The target is a DUF982 domain-containing protein from Bradyrhizobium.

Target sequence: MAIYLHLQTHGMAPKEIACITKAYEQTLRALCVKDRDDPLTELVAKTIIKFAQTGIKDPALISAQAISELEMR

Starting antibody Fv, numbered sequentially along its heavy (H:) and light (L:) chains: VH: EVQLVESGGGLIQPGGSLRLSCAASGLRGRIPLLSWVRQAPGKGLEWVSVILIGGDTYYADSVKGRFTISRDNSKNTLYLQMNSLRAEDTAVYYCARLHLYSYSWGQGTLVTVSS VL: DIQMTQSPSSLSASVGDRVTITCQASQDISKNLNWYQQKPGKAPKLLIYDASKLETGVPSRFSGSGSGTDFTFTISSLQPEDIATYYCQQGVTLPLTFGQGTRLEIK

Structure prediction before any mutation:
């Protein structure tokens, strides 16, 4: 798990952390990110947290929005 | 200008099977989320299933265990294998994509399950 | 599951009228709400996303507002081509759920 993700989820409820973690892992698989030190992992984590904070509750929906935004770049 | 075209609908008896296809064209990238949504005659819209670009699948409770969603990314094609069909599965089935804050919908294909 | 309740179920209005449709979510969905238009025999078309944002190419007479659980869709000046059924849809949890629809007719 990226260090950024740990720092940014500190103090969140366990259910929220689990949702973000699941969305993060789903997104890395979908983007075929194999190197956990890849700078892209921090961008993915930031994007996942952004969409989670908009009120989306399902990891699948958060992941889909994040992938859509990241592939527009 | 993403275009979605459904096919494979028809008349089938209860307990039968059908496979629906949705061909996507006009794409400049991979679609991160492809969905099936259905509408029974004269009724509202019901989400059926979704598949993520990475292969993860999700289903409405009404179809779990009977329907299987899949995709072929090389052909940009979405499939819905429908088994153990029931009368309540009668509907127009729409293919839809999720793109940031919008959906594109196909024209729909009618599935009629009747004795 | 999140239930979406639309009101009214149907309504009839004259060309030029202001039309208002409401949608209520059973749980807080922030602004994660879409509005669709479905004309007879056609697939749904997205009009409004994120509660208030117009989809590309949608006329400015359409608008949306709200946050949390209570949402409003408005047509500022009804046109003959706006005959359709309108649906709201929440985007926060699976299963994705729609309102039951509001059928709009022209007098």
């Amino acid at each position: 798990m990226a260090i950024y993700l740990h720092l940014q989820t500190h103090g969140m409820a366990p259910k929220e952390i689990a949702c973000i973690t699941k969305a993060y892992e789903q997104t890395l698989r979908a983007l075929c990110v194999k190197d956990r030190d890849d700078p892209l992992t921090e961008l993915v984590a930031k994007t996942i947290i952004k969409f989670a904070q908009t009120g989306i509750k399902d990891p699948a929906l958060i992941s889909a929005q994040a992938i859509s935004e990241l592939e527009m770049r | 200008e993403v275009q979605l075209v459904e096919s494979g609908g028809g008349l089938i008896q209860p307990g039968g099977s059908l496979r629906l296809s949705c061909a996507a064209s006009g794409l400049r990238g991979r679609i991160p989320l492809l969905s099936w949504v259905r509408q029974a005659p004269g009724k509202g819209l019901e989400w059926v299933s979704v598949i993520l670009i990475g292969g993860d699948t999700y289903y409405a409770d009404s179809v779990k265990g009977r329907f299987t969603i899949s995709r072929d990314n090389s052909k940009n094609t979405l499939y819905l294998q429908m088994n153990s069909l029931r009368a309540e599965d009668t509907a127009v089935y729409y293919c839809a994509r999720l793109h940031l804050y919008s959906y594109s919908w196909g024209q729909g294909t009618l599935v009629t399950v009747s004795s | 599951d999140i239930q979406m309740t639309q009101s009214p179920s149907s309504l009839s209005a004259s060309v030029g009228d202001r039309v208002t449709i409401t949608c209520q979510a059973s749980q807080d969905i922030s602004k994660n709400l879409n509005w669709y238009q479905q004309k007879p025999g056609k697939a749904p078309k997205l009009l409004i996303y994120d509660a208030s944002k117009l989809e590309t190419g949608v006329p400015s007479r359409f608008s949306g507002s709200g946050s949390g659980t209570d949402f409003t869709f408005t047509i500022s000046s009804l046109q003959p081509e706006d005959i359709a059924t309108y649906y709201c849809q929440q985007g926060v949890t699976l299963p994705l759920t729609f309102g039951q629809g509001t059928r709009l007719e022209i007098k």

All structures and binding effects here were computed; none were measured.

The first trial swapped L to V at position H:33, Y to F at H:101 and L to V at L:94, rendering the binder far less sticky in the prediction. H:L33 had rested on target A64 and L:L94 on target D58 and L61, while H:Y101 grazed target Q65. The shorter valines may have fallen out of reach, but no reliable pose emerged to confirm it.

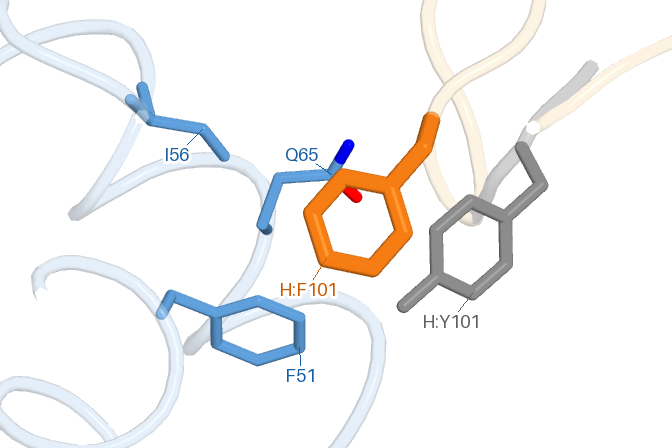
Y to F at H:101, overlaid on the earlier pose, with the old side chain gray, the new one orange and target F51, I56 and Q65 blue. Only one of the repeated predictions is pictured each time, with dashes for its possible hydrogen bonds; the discussion ignores those that don't recur across predictions.

Next came L to F at position H:52 and Y to F at H:58. Against the starting design, predicted binding was far worse. Both original residues touched target A60, and H:Y58 hydrogen-bonded to target Q26. The new placement was uncertain, leaving added bulk and the missing hydroxyl as possible causes.

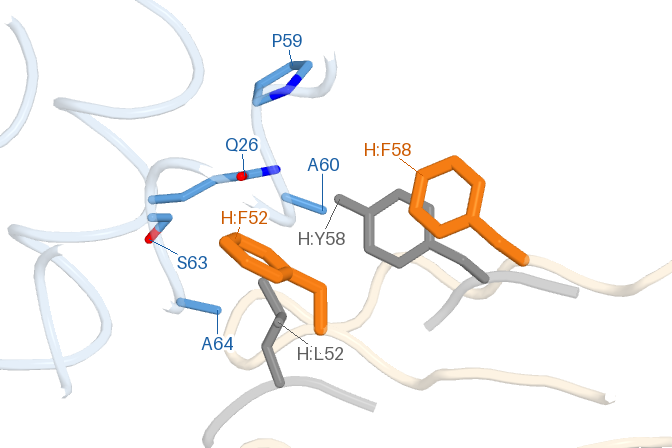
L to F at H:52 and Y to F at H:58, near target Q26 and A60.

With G to N at position H:54, Y to H at H:101 and N to S at L:32, the modelled interaction weakened. The heavy-chain positions had only brushed the target, whereas L:N32 hydrogen-bonded to the backbone of target T54. Serine might be too short for that bond, though the variant's contacts were unresolved.

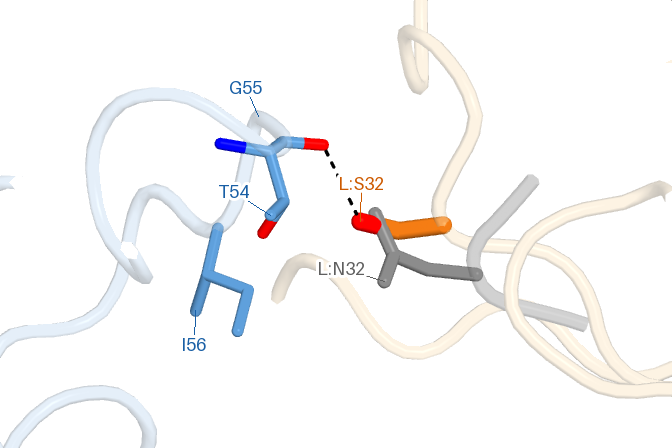
N to S at L:32, beside target T54, G55 and I56.

After L to M at position H:98, L to F at H:100 and V to I at L:92, predicted binding went sharply down. The original side chains lay against target A64, F51 and I56, respectively. No trustworthy pose resulted, but since every swap stayed hydrophobic, shape may have been the problem.

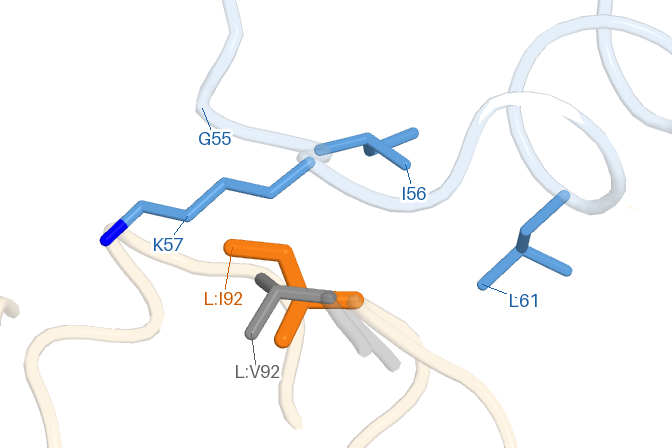
V to I at L:92, near target I56, K57 and L61.

Swapping R to K at position H:30 and P to H at H:32 left the predicted grip far looser. H:R30 had formed a salt bridge with target E71, and H:P32 sat against target I67 and S68. Arginine's reach or proline's rigidity could have mattered; the new geometry was too uncertain to tell.

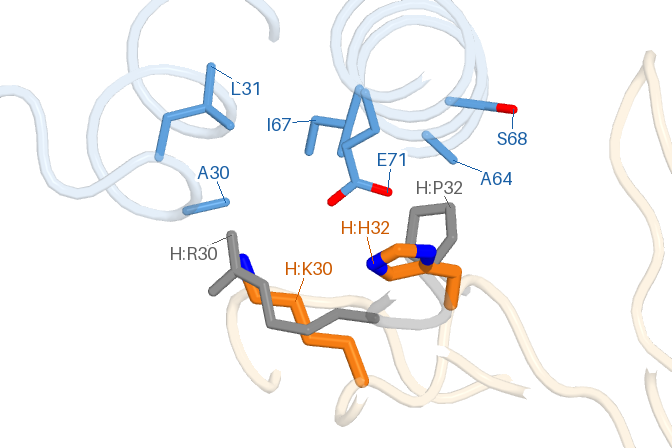
R to K at H:30 and P to H at H:32, near target I67, S68 and E71.

Owing to L to S at position H:100 and N to G at L:32, the modelled complex weakened greatly. These swaps removed a leucine that met target F51 and an amide that bonded to target T54. Either loss could be costly, although no dependable structure showed what replaced them.

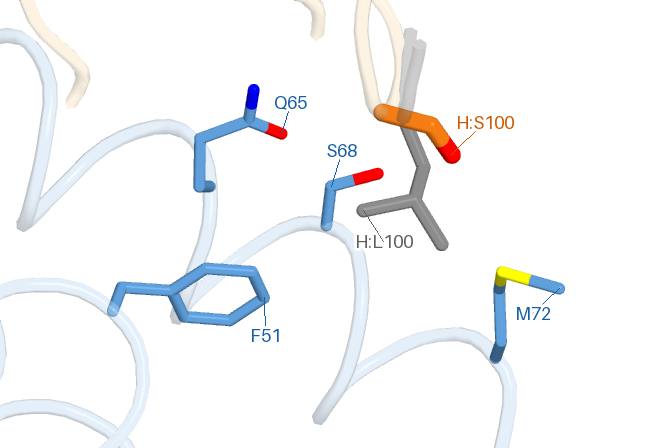
L to S at H:100, overlaid on the earlier pose near target F51 and S68.

Together, Y to F at position H:101, G to L at L:91 and V to A at L:92 made the binder stickier in the prediction. Where tyrosine had skimmed target Q65, H:F101 settled against target F51, a nonpolar pairing that may suit a ring without a hydroxyl. L:L91, like the glycine, hardly met the target. L:A92 kept the backbone bond to target K57 but gave up contact with I56 and D58.

Elsewhere, H:L100 gained a backbone hydrogen bond to target Q65 and L:T93 bonded to target D58, while H:Y58 lost its bond to target Q26. No swap could be credited alone, and all three entered the working design.

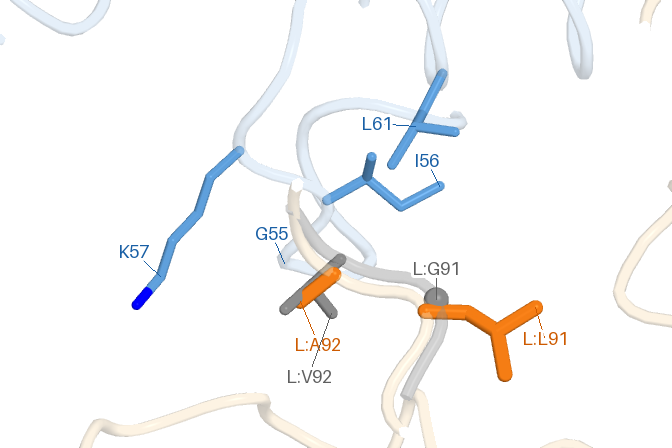
V to A at L:92 and G to L at L:91, near target I56, K57 and L61.

The next trial paired D to N at position H:56 with D to S at L:28. Relative to the working design, predicted binding was worse. H:56 still grazed target Q26, and the L:28 backbone still bonded to target K57, but H:L100 lost contact with target F51. Removing negative charge near that lysine may have hurt, though the local contacts offered no explanation.

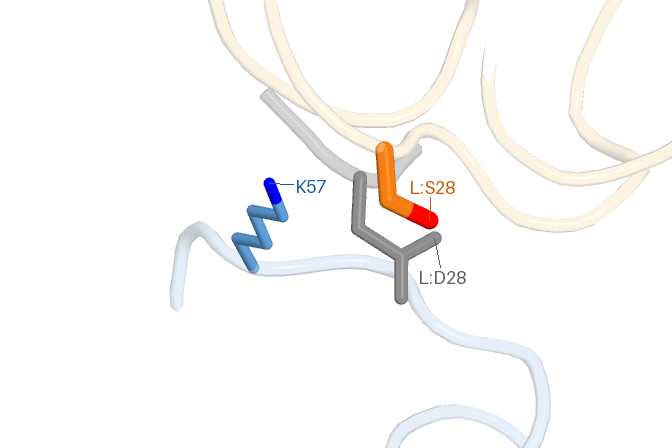
D to S at L:28, beside target K57.

In the variant with L to I at position H:100 and D to F at L:28, the computed interaction was much weaker. H:L100 had nestled among target F51, S68, E69 and M72, and L:D28 adjoined target K57. Isoleucine's earlier branching or an aromatic ring beside the lysine might fit poorly, but the binder could not be placed reliably.

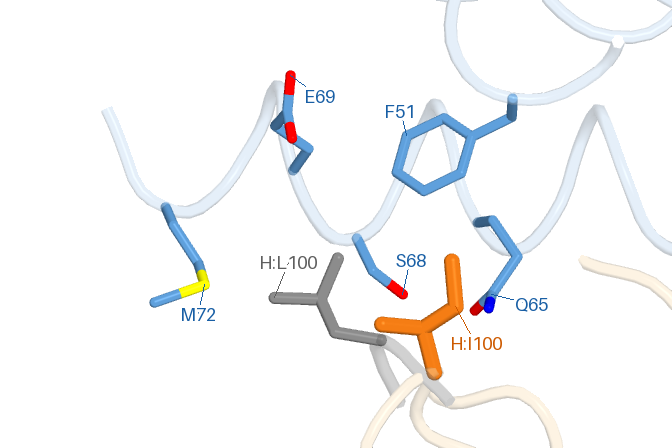
L to I at H:100, overlaid on the earlier pose near target F51, S68, E69 and M72.

With L to M at position H:98, S to G at L:30 and L to A at L:96, predicted binding dropped steeply. The leucines had contacted target Q65 and L61, respectively, and L:S30 hydrogen-bonded to the backbone of target T54. The new contacts were unclear; trimming the light-chain residues plausibly cost both a polar anchor and hydrophobic cover.

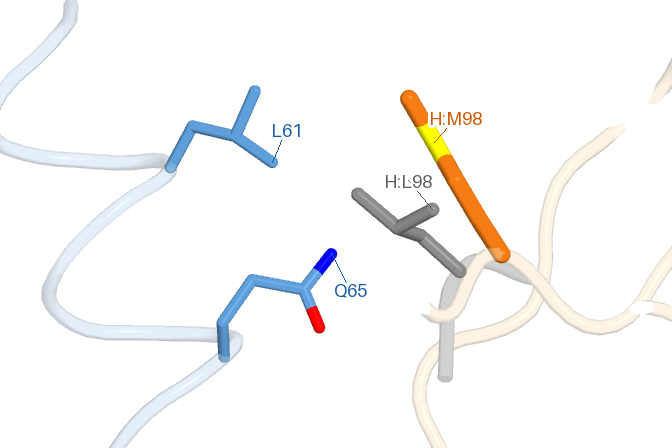
L to M at H:98, near target L61 and Q65.

After R to Y at position H:30, F to L at H:101 and N to T at L:32, the modelled grip was much looser. The replaced residues had engaged target E71, F51 and T54, respectively. Tyrosine lacks the charge for a salt bridge, but without a credible pose the blame could not be divided.

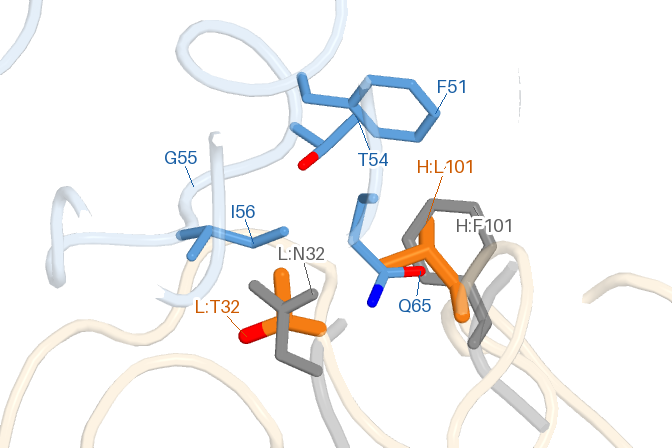
F to L at H:101 and N to T at L:32, near target F51 and T54.

The swaps L to K at position H:33, N to S at L:32 and L to R at L:96 greatly weakened the predicted complex. The leucines had covered target A64 and L61, where burying a charge would probably be expensive, and the bond from L:32 to target T54 was again at risk. The model settled on no clear arrangement.

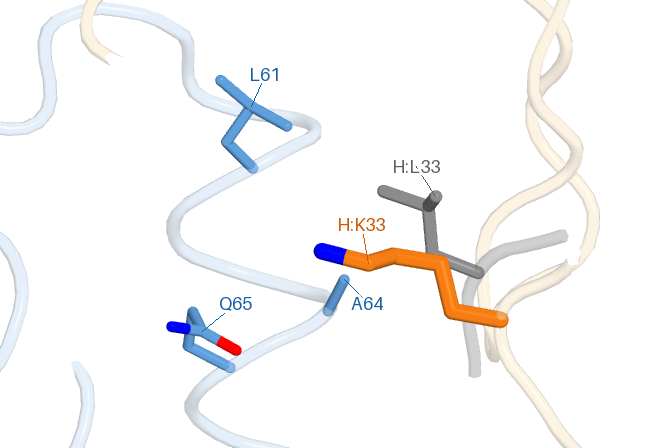
L to K at H:33, overlaid on the earlier pose near target L61, A64 and Q65.

Combining G to L at position H:54, T to S at H:57 and S to K at H:102 gave a binder predicted to be stickier. Glycine had made no lasting contact, whereas H:L54 reached target A30. The other two positions had no stable contact before or after, so added hydrophobic packing was the likeliest reason, though it was not isolated. The working design took all three swaps.

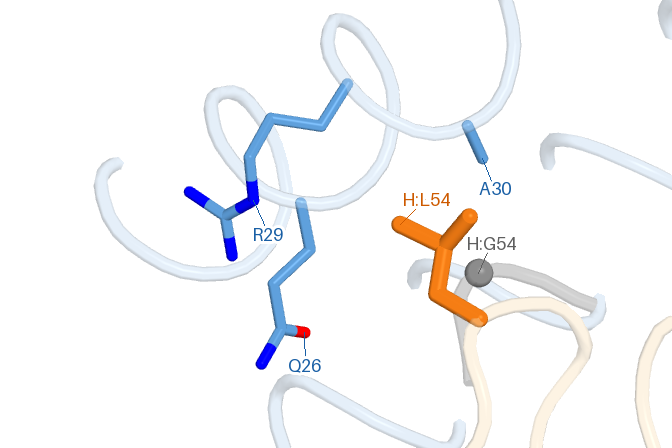
G to L at H:54, beside target Q26, R29 and A30.

Then came L to N at position H:52 and T to N at L:93, which bettered the working design in predicted binding. H:52 let go of target A60, and L:93 traded its hydrogen bond to target D58 for packing against K57. Meanwhile H:L54 gained contact with target Q26, L:Q27 bonded to target K57, and L:L94 lost its backbone bond to target D58. The benefit may have come from this broader resettling. Both swaps were kept.

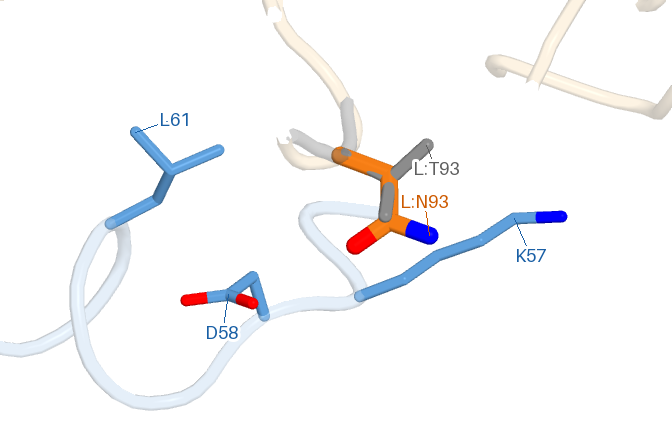
T to N at L:93, near target K57, D58 and L61.

With L to F at position H:33, D to N at H:56 and F to D at H:101, the computed interaction was greatly weakened. H:L33 had met target A64 and H:F101 target F51, while H:D56 only brushed target Q26. Crowding the alanine or placing a charge by the aromatic ring could explain it, but the pose was unreliable.

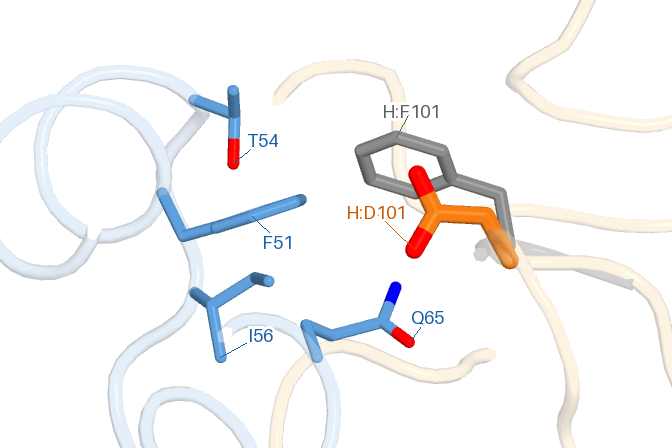
F to D at H:101, overlaid on the earlier pose near target F51 and I56.

Following L to G at position H:54, K to T at H:102 and N to T at L:93, predicted binding fell a long way. H:54 lost its packing against target Q26, R29 and A30, and L:93 now only skimmed target K57, D58 and L61. H:102 still made no steady contact. H:I53 picked up target A30, apparently too little to compensate.

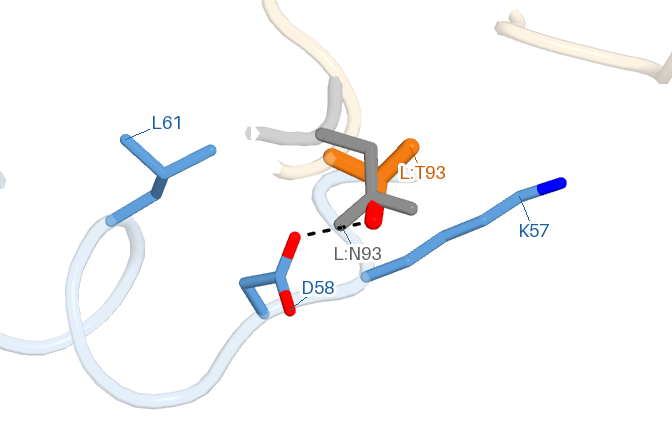
N to T at L:93, near target K57, D58 and L61.

Swapping L to W at position H:54, L to I at H:98 and F to H at H:101 left the expected grip far looser. H:L54 had lain along target Q26, R29 and A30, H:L98 against target Q65 and H:F101 against target F51. Tryptophan may have been too large, isoleucine the wrong shape or histidine too polar; no firm pose distinguished these possibilities.

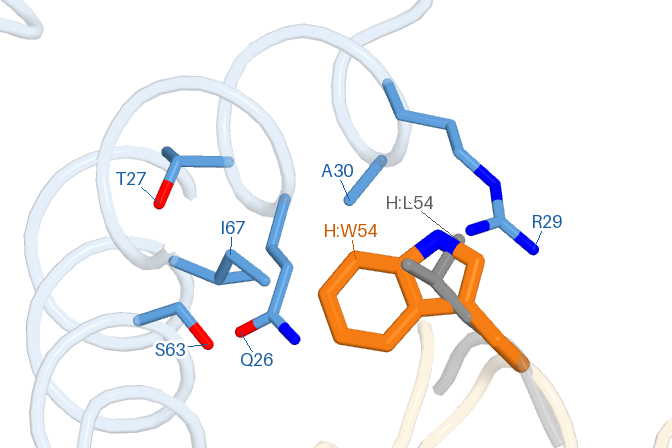
L to W at H:54, near target Q26, R29 and A30.

The best design overall carried H:N52, H:L54, H:S57, H:F101, H:K102, L:L91, L:A92 and L:N93. It was predicted to bind far better than the start, with moderate confidence in the modelled interface.

Final sequence: VH: EVQLVESGGGLIQPGGSLRLSCAASGLRGRIPLLSWVRQAPGKGLEWVSVINILGDSYYADSVKGRFTISRDNSKNTLYLQMNSLRAEDTAVYYCARLHLFKYSWGQGTLVTVSS VL: DIQMTQSPSSLSASVGDRVTITCQASQDISKNLNWYQQKPGKAPKLLIYDASKLETGVPSRFSGSGSGTDFTFTISSLQPEDIATYYCQQLANLPLTFGQGTRLEIK

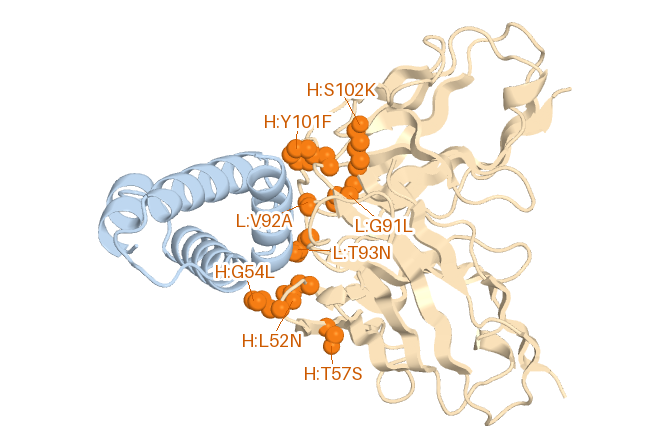
The whole final complex, with the target pale blue, the binder pale orange and side chains that differ from the start as orange spheres.

For this target, the predictions favor hydrophobic side chains fitted to its helices. That means H:L100 and H:F101 at target F51, H:L54 at target A30, H:P32 and H:L33 around target A64, H:L98 at target Q65, and L:L94 and L:L96 over target L61.

They also favor polar partners around that packing: H:R30 for target E71, and L:S30 and L:N32 for the backbone of target T54. The loop residue K57 on the target is met by L:Q27, L:N93 and the backbones of L:D28 and the small L:A92.

The predictions argue against putting charges at the hydrophobic positions, shortening the hydrogen-bonding side chains at L:30 and L:32, or assuming that a similar residue can stand in for leucine. Because every trial combined swaps, these preferences are better supported as a set than position by position.